# Side-chain changes in a minibinder against a bacterial HEAT repeat protein

A tryptophan marks one edge of the site on this bacterial HEAT repeat domain-containing protein, beside a stretch of hydrophobic side chains bordered by lysines and arginines. A 71-residue minibinder lays its first helix across this surface.

Target: MDYVDELTSGRTPLVKKAAKKILKGKLKGYGPFLHQALEGEMEKPKSWESQMYLLYAIAATDCTEEVPYLKSLLLRDIPTPVTYRSLAVAIAYLENLETENLSFVYESLESNNFSQVAGACAAIYMKKIVLKDDDFNKIMFYVTQPKYLEHIGKVTNPFLFILAASYLYPEENRQKIVDFSRQFDISIVKDLINDVTKGKDGRRIRLF

Starting binder: DDLFDDFSIRFLIFLALFDFLYELVENGFSEEEIDQYLNKWIEDISDDDDDDDDEKDDLRAVRRWFFRDFR

The two are predicted to dock like this:
Amino acid sequence: MDYVDELTSGRTPLVKKAAKKILKGKLKGYGPFLHQALEGEMEKPKSWESQMYLLYAIAATDCTEEVPYLKSLLLRDIPTPVTYRSLAVAIAYLENLETENLSFVYESLESNNFSQVAGACAAIYMKKIVLKDDDFNKIMFYVTQPKYLEHIGKVTNPFLFILAASYLYPEENRQKIVDFSRQFDISIVKDLINDVTKGKDGRRIRLF
Amino acid sequence: DDLFDDFSIRFLIFLALFDFLYELVENGFSEEEIDQYLNKWIEDISDDDDDDDDEKDDLRAVRRWFFRDFR
């Protein structure tokens, strides 16, 4: 019931287990220990699972005071794509991402980091943000750059999250991204086009 | 909606597992080698609590989708 010993143990399996329990139970009061554990795990390139669970536990327990530290981690050369994406999701949540508050999304788009951009777009999708026309056009411009589209087959591609979210968008904007998407002859894109044109959240339906 | 309800947590874990498998592909692992790796990973997870069962279920789901949708 008290996870402090596991979080401070320096042992990745124990830290992972504790962070997972804190995340799922949304157990408040562990912020300083989650921070300390994350500092230790960030020195271990192979500990991406514990890093991910620590980041989500920090976010899920509303440790907003940790945002400056988390943003500082984005400036490091992190070898693990999962950690950049997890940082982006955690920060987006803690900064209260919503239709009228996309500043972290634009910071992420300008970062030139595939995984951070993927996390920001995943947050847009997961929070069901309905993008205003100007924001849709700007985000569409960024996520259709060649550096993202050359990896269109990756489930975590930022473009695919915006396409998946488009079932919520005005018809004109949905039709724009759907028409653009037809150039890709791969099943994941074809499935998403079919889902969003029928008003369905295909990623939620098909993943489980 | 809450980014950290049970469904959303599973979705985030699912994405992380995909990133890991994409890294294996980029490092030259064959589909057969990845399948064997996932099977051994699932077998090696303890059955001590509900979180271990969820981890196994997440890996099984990733295995189904990786070999169906990746192609």
């Amino acid at each position: 019931m008290d996870y402090v010993d596991e979080l401070t143990s320096g042992r990745t399996p124990l830290v992972k287990k504790a962070a997972k329990k804190i995340l799922k139970g949304k157990l408040k009061g562990y912020g300083p220990f989650l921070h300390q554990a994350l500092e230790g795990e960030m020195e271990k390139p192979k500990s991406w699972e514990s890093q991910m669970y620590l980041l989500y536990a920090i976010a899920a327990t509303d440790c907003t005071e940790e945002v400056p530290y988390l943003k500082s981690l984005l400036l490091r050369d992190i070898p693990t794509p999962v950690t950049y994406r997890s940082l982006a999701v955690a920060i987006a949540y803690l900064e209260n991402l919503e239709t009228e508050n996309l500043s972290f999304v634009y910071e992420s788009l300008e970062s030139n980091n595939f995984s951070q951009v993927a996390g920001a777009c995943a947050a847009i999708y997961m929070k069901k943000i309905v993008l205003k026309d100007d924001d849709f056009n700007k985000i569409m411009f960024y996520v259709t750059q060649p550096k993202y589209l050359e990896h269109i087959g990756k489930v975590t591609n930022p473009f695919l999250f915006i396409l998946a979210a488009s079932y919520l968008y005005p018809e004109e904007n949905r039709q724009k991204i759907v028409d653009f998407s037809r150039q890709f002859d791969i099943s994941i894109v074809k499935d998403l086009i079919n889902d969003v044109t029928k008003g369905k959240d295909g990623r939620r339906i098909r993943l489980f | 909606d809450d980014l950290f309800d049970d469904f959303s947590i599973r979705f985030l874990i699912f994405l992380a597992l995909f990133d890991f498998l994409y890294e294996l592909v980029e490092n030259g692992f064959s589909e057969e080698e990845i399948d064997q790796y996932l099977n051994k990973w699932i077998e090696d997870i303890s059955d001590d609590d509900d979180d271990d069962d969820d981890e196994k279920d997440d890996l099984r789901a990733v295995r189904r989708w990786f070999f169906r949708d990746f192609r």

All structures are models, and every effect on binding is predicted from them rather than measured. Each round changes the binder and is compared with the best design so far, initially the starting one.

## Round 1

The changes are lysine in place of Leu12, glutamate in place of Phe18 and Asp19, and aspartate in place of Glu23. Leu12 sits against the target's Tyr56, Val89 and Met126, Phe18 meets Val155, Asp19 pairs with Arg85, and Glu23 has no regular partner.

The set is computed to be strongly unfavorable, and no reliable complex emerges. Charges at two hydrophobic contacts are a plausible cause.

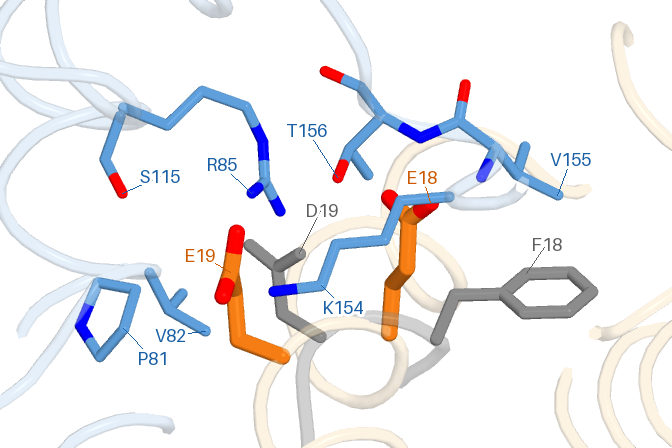
Glutamates 18 and 19, overlaid on the earlier pose near target Arg85 and Val155, with old side chains gray, new ones orange and target residues blue. Each close-up shows one of several predicted models, with close polar atoms joined by dashes; some don't hold up in repeat predictions, and the text doesn't count them.

## Round 2

This round puts glutamate in place of Phe7, which touches the target's Arg204 and Phe208, and methionine in place of Trp65, which touches Arg206 and Leu207.

Predicted binding is essentially unchanged, and neither is kept. Glu7 meets target Arg203, while Met65 reaches Ser187, Ile188, Asp191 and Ile205, perhaps offsetting the lost aromatic contacts.

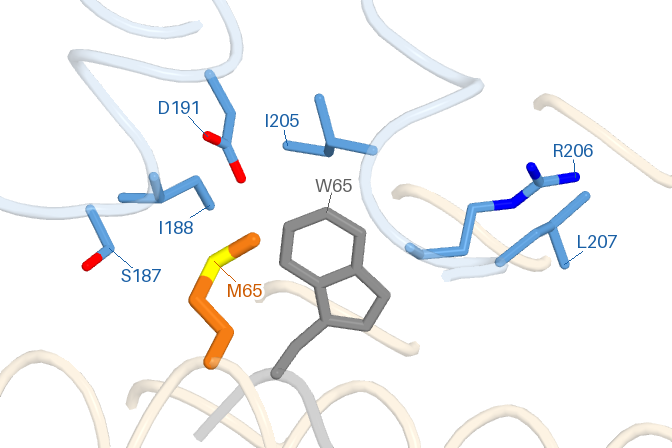
Methionine in place of Trp65, near target Ile188, Ile205 and Leu207.

## Round 3

Arginine goes in place of Ile13, beside the target's Tyr53, and tyrosine in place of Phe18, beside Val155.

The pair is computed to be neutral and is not adopted. Arg13 forms a salt bridge with target Glu49 and Tyr18 preserves the Val155 contact, but losses elsewhere may cancel any gain.

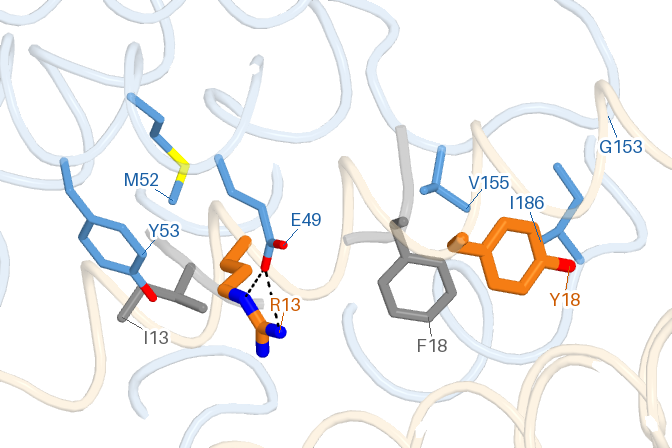
Arginine 13 and tyrosine 18, near target Glu49, Tyr53 and Val155.

## Round 4

The binder takes valine in place of Ile9, isoleucine in place of Phe14, arginine in place of Asp19 and glutamine in place of Asp69. The originals respectively meet the target's Leu23 and Lys24, Leu207, Arg85 and, marginally, Ser187.

By the model, this variant is much less likely to bind, and its placement is uncertain. Arg19 would face target Arg85 with a like charge, one possible cause.

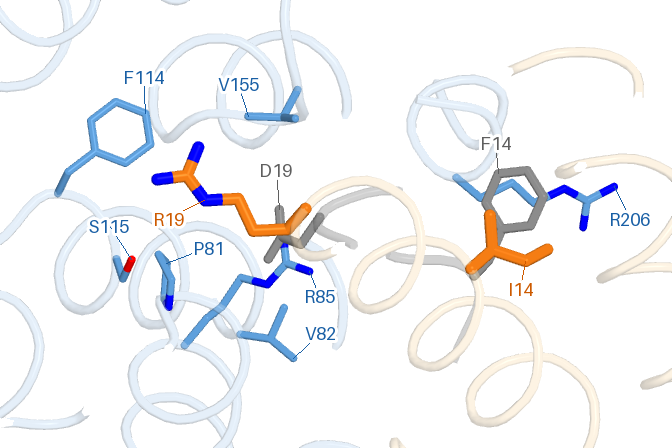
Arginine 19 and isoleucine 14, near target Arg85 and Arg206.

## Round 5

The changes are arginine in place of Leu3, aspartate in place of Phe11, isoleucine in place of Phe18 and threonine in place of Glu55. Leu3 touches the target's Tyr93, Met126 and Lys127; Phe11 touches Tyr125, Met126, Phe161 and Leu207. Phe18 meets Val155, and Glu55 pairs with Lys16.

The result is computed to be highly unfavorable. Ile18 retains target Val155 and Thr55 hydrogen-bonds to Lys20, but Arg3 and Asp11 only graze the surface, suggesting a cost in hydrophobic burial.

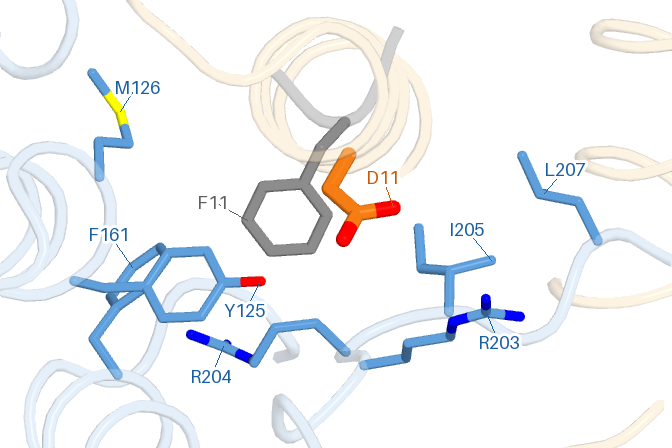
Aspartate in place of Phe11, near target Tyr125, Met126 and Phe161.

## Round 6

This variant has tyrosine in place of Asp2, leucine in place of Phe7, glutamate in place of Phe11 and valine in place of Leu17. Asp2 is free, Leu17 brushes the target's Trp48, and the phenylalanines cover its C-terminal residues and the Met126 patch.

It is less likely to bind, by the model. Glu11 gains a hydrogen bond to target Tyr125 and a salt bridge with Arg203, which apparently fail to make up for the lost ring contacts.

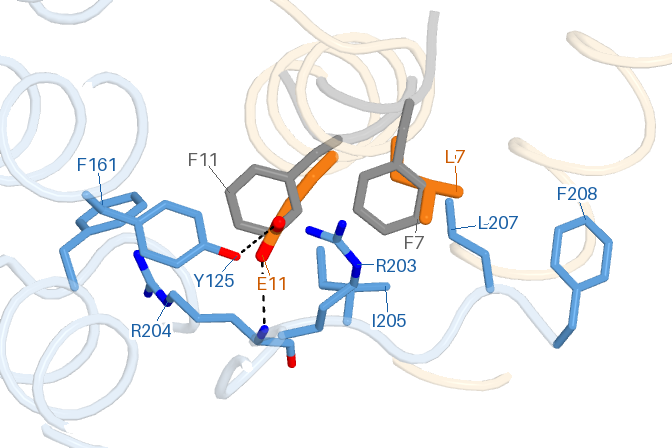
Glutamate 11 and leucine 7, near target Tyr125, Arg203 and Phe208.

## Round 7

The round tests isoleucine in place of Ser8, valine in place of Ile9, and aspartate in place of Leu15 and Glu55. Ser8 skims the target's Met126, Ile9 meets Leu23 and Lys24, Leu15 meets Thr156 and Phe161, and Glu55 pairs with Lys16.

Together these are computed to be unfavorable. Asp15 pairs with target Arg85 but leaves Phe161, and Val9 no longer reaches Lys24. Thinner packing may outweigh the new charge pair.

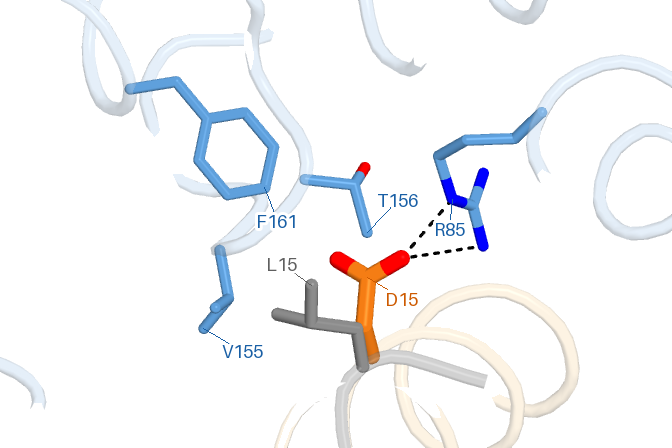
Aspartate in place of Leu15, near target Arg85, Thr156 and Phe161.

## Round 8

The binder receives threonine in place of Ile9, glycine in place of Leu15, tyrosine in place of Phe18 and isoleucine in place of Glu26. The originals touch the target's Leu23 and Lys24, Thr156 and Phe161, Val155, and Lys154, respectively.

The model makes this design less likely to bind. Gly15 offers little packing, and the salt bridges to target Lys154 and Arg85 disappear; any of these could contribute.

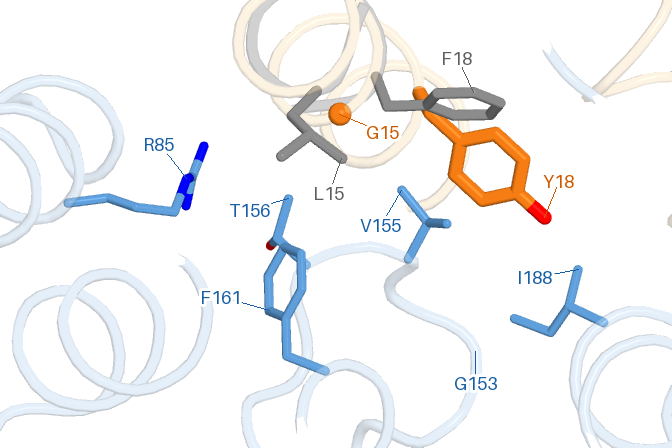
Glycine 15 and tyrosine 18, near target Val155, Thr156 and Phe161.

## Round 9

The changes are tyrosine in place of Phe4, methionine in place of Phe11 and Ile13, and aspartate in place of Leu15. Phe4 nestles among the target's Leu23, Tyr56, Ala59, Ala60 and Tyr93; the others meet the Met126 patch, Tyr53 and Phe161, respectively.

The computed effect is neutral, and the set is not kept. The binder shifts, Tyr4 leaves the pocket, and Met11 and Asp15 meet target Arg203. The contacts do not explain why so much rearrangement costs so little.

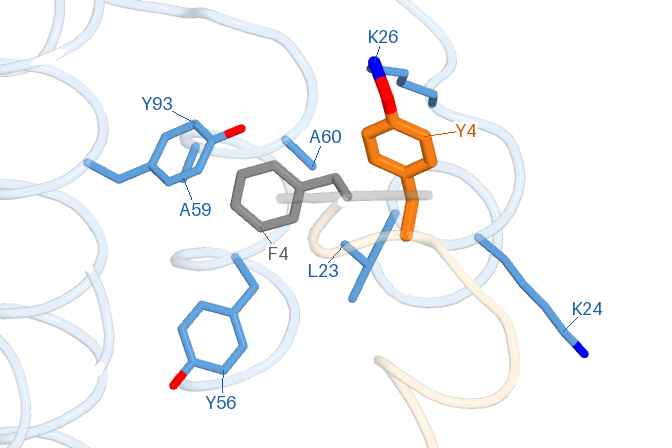
Tyrosine in place of Phe4, near target Leu23, Tyr56 and Tyr93.

## Round 10

Serine goes in place of Asp1, which has no lasting contact, and arginine in place of Phe14, which rests against the target's Leu207.

The pair is computed to be favorable, and both carry forward in the new best design so far. Ser1 hydrogen-bonds to the backbone of target Lys127. Arg14 does likewise with Leu207 while lying along Leu207 and Phe208, so its long chain and polar tip may both be useful.

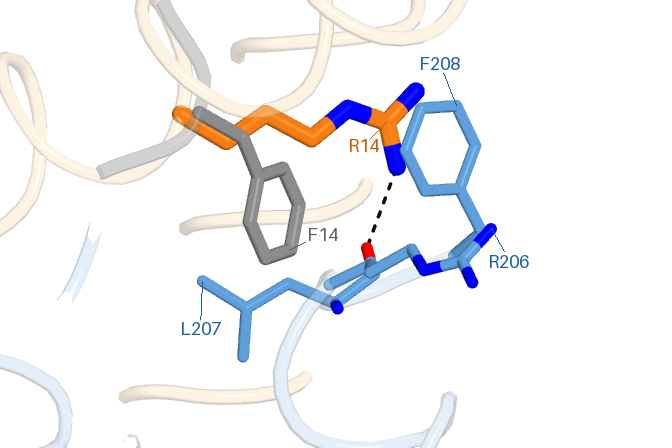
Arginine in place of Phe14, near target Arg206, Leu207 and Phe208.

## Round 11

This round puts alanine in place of Phe7, glutamine in place of Ile13, leucine in place of Arg14 and isoleucine in place of Phe18. Ile13 meets the target's Tyr53; the others touch its Arg206–Phe208 tail, with Phe18 also on Val155.

By the model, binding becomes far less likely. Gln13 hydrogen-bonds to target Tyr53, but Ala7 loses contact, and Leu14 and Ile18 both let go of Leu207. A looser hold on the tail is a likely cause.

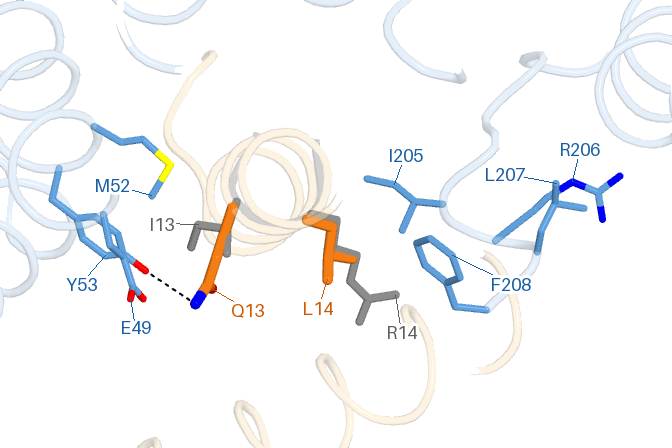
Leucine 14 and glutamine 13, near target Tyr53, Leu207 and Phe208.

## Round 12

The changes are tyrosine in place of Arg14, which bonds to the target's Leu207 backbone, and leucine in place of Phe20, which lies against Trp48.

The combination is computed to be unfavorable. Both new residues keep their packing partners, but the backbone hydrogen bond is gone, suggesting that bulk alone cannot replace Arg14.

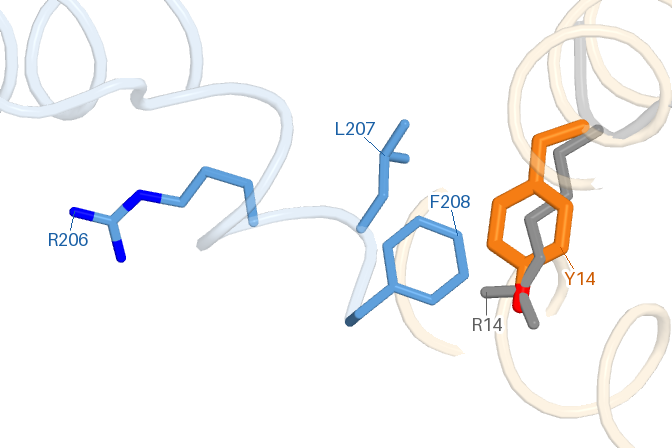
Tyrosine in place of Arg14, near target Leu207 and Phe208.

## Round 13

The binder takes glycine in place of Ser8, leucine in place of Phe11 and Trp41, and asparagine in place of Phe70. Ser8 and Trp41 lightly touch the target's Met126 and Trp48, respectively, Phe11 covers the Met126 patch, and Phe70 meets Gly153–Val155 and Ile188.

The likelihood of binding hardly moves in the model, and nothing is retained. Leu11 still covers target Tyr125 and Met126, so a smaller hydrophobic residue seems adequate.

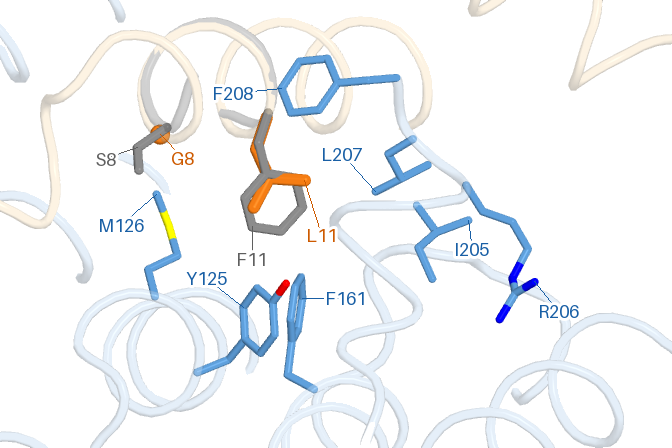
Leucine 11 and glycine 8, near target Tyr125, Met126 and Phe161.

## Round 14

This variant has glutamine in place of Asp5, lysine in place of Arg10, leucine in place of Phe11 and valine in place of Asp54. The aspartates graze the target's Lys26 and Lys24, Arg10 lies against Phe208, and Phe11 covers Met126.

The set is computed to be severely unfavorable, with no dependable pose. Leu11 is tolerated in round 13, so suspicion falls on the other changes, including the loss of two negative charges near target lysines.

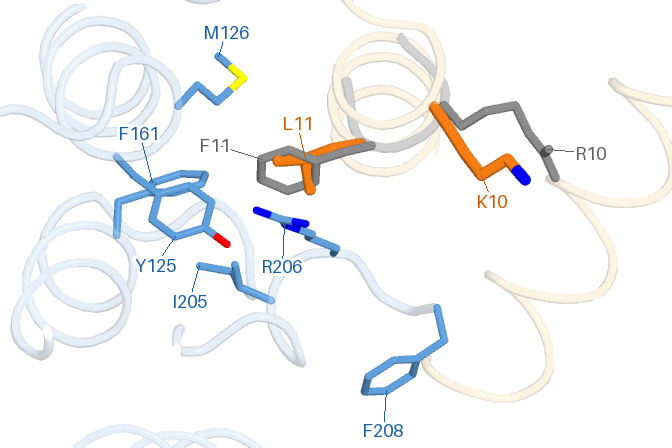
Leucine 11 and lysine 10, near target Met126 and Phe208.

## Round 15

The round tests leucine in place of Phe11, on the target's Met126 patch, and lysine in place of Arg14, on Leu207 and Phe208.

Computed binding stays level, and the best design so far stands. Leu11 keeps target Met126, while Lys14 hydrogen-bonds to the backbone of Arg206 and Leu207, apparently filling arginine's role.

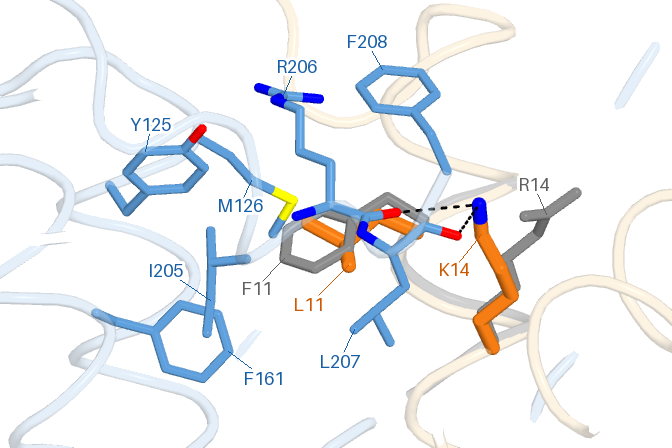
Leucine 11 and lysine 14, near target Met126, Arg206 and Leu207.

## Round 16

Aspartate goes in place of Arg10, beside the target's Phe208, and leucine in place of Ala16, which sits among Trp48, Met52 and Val82.

The design is much less likely to bind, by the model, and cannot be placed reliably. Leucine may crowd a space suited to alanine, although Arg10 is also replaced in the similarly unfavorable round 14.

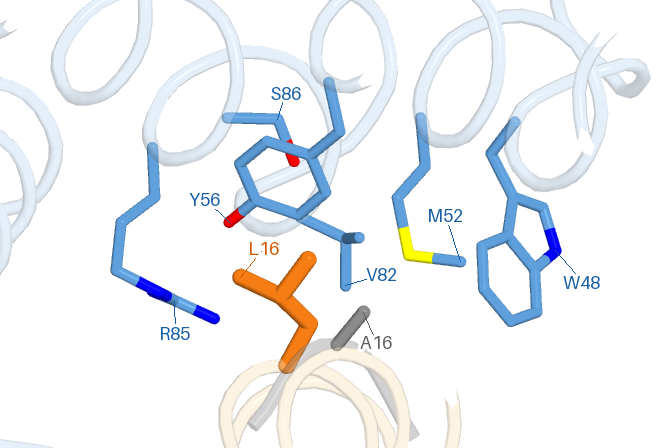
Leucine in place of Ala16, near target Trp48, Met52 and Val82.

## Round 17

The changes are methionine in place of Leu3, arginine in place of Ile13, histidine in place of Phe20 and aspartate in place of Tyr22. The originals respectively touch the target's Tyr93, Met126 and Lys127; Tyr53; Trp48; and Lys154 and Val155.

This set is computed to be favorable and is carried forward. Met3 additionally reaches target Ala123, Arg13 hydrogen-bonds to Tyr53, and His20 adds a hydrogen bond while staying against Trp48. These gains plausibly outweigh Arg13's proximity to target Lys20 and Asp22's scant contact, though none is isolated.

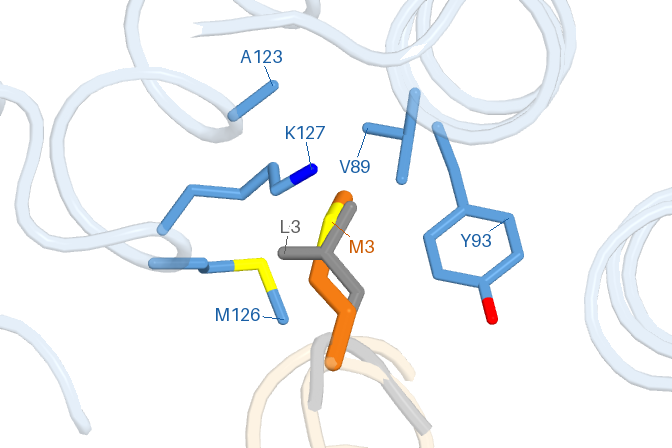
Methionine in place of Leu3, near target Tyr93, Ala123 and Met126.

## The final design and what the target favors

The best design overall combines the changes of rounds 10 and 17. By the model, it is far more likely to bind than the start, and its interface is confidently predicted.

Final binder: SDMFDDFSIRFLRRLALFDHLDELVENGFSEEEIDQYLNKWIEDISDDDDDDDDEKDDLRAVRRWFFRDFR

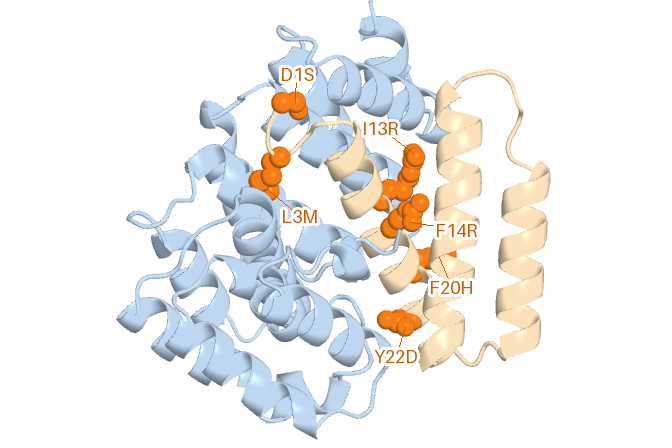
The final complex, with the target pale blue, the binder pale orange and side chains that differ from the start as orange spheres.

The predictions favor a hydrophobic core of binder Met3, Phe4, Ile9, Phe11, Leu12 and Leu15, covering the target from Leu23 and Tyr56 to Met126 and Phe161, with an aromatic residue at 18 against Val155. Leucine can serve at 11. Around this core, they favor arginine or lysine at 14 for the target's Leu207 backbone, Asp19 opposite its Arg85, and hydrogen-bonding residues at 13 and 20 for its Tyr53 and Trp48.

Because changes come in groups, the cautions are inferences. The predictions argue against charges at binder positions 11 and 12, shrinking Ile9, enlarging Ala16, and replacing Arg10 or Asp19.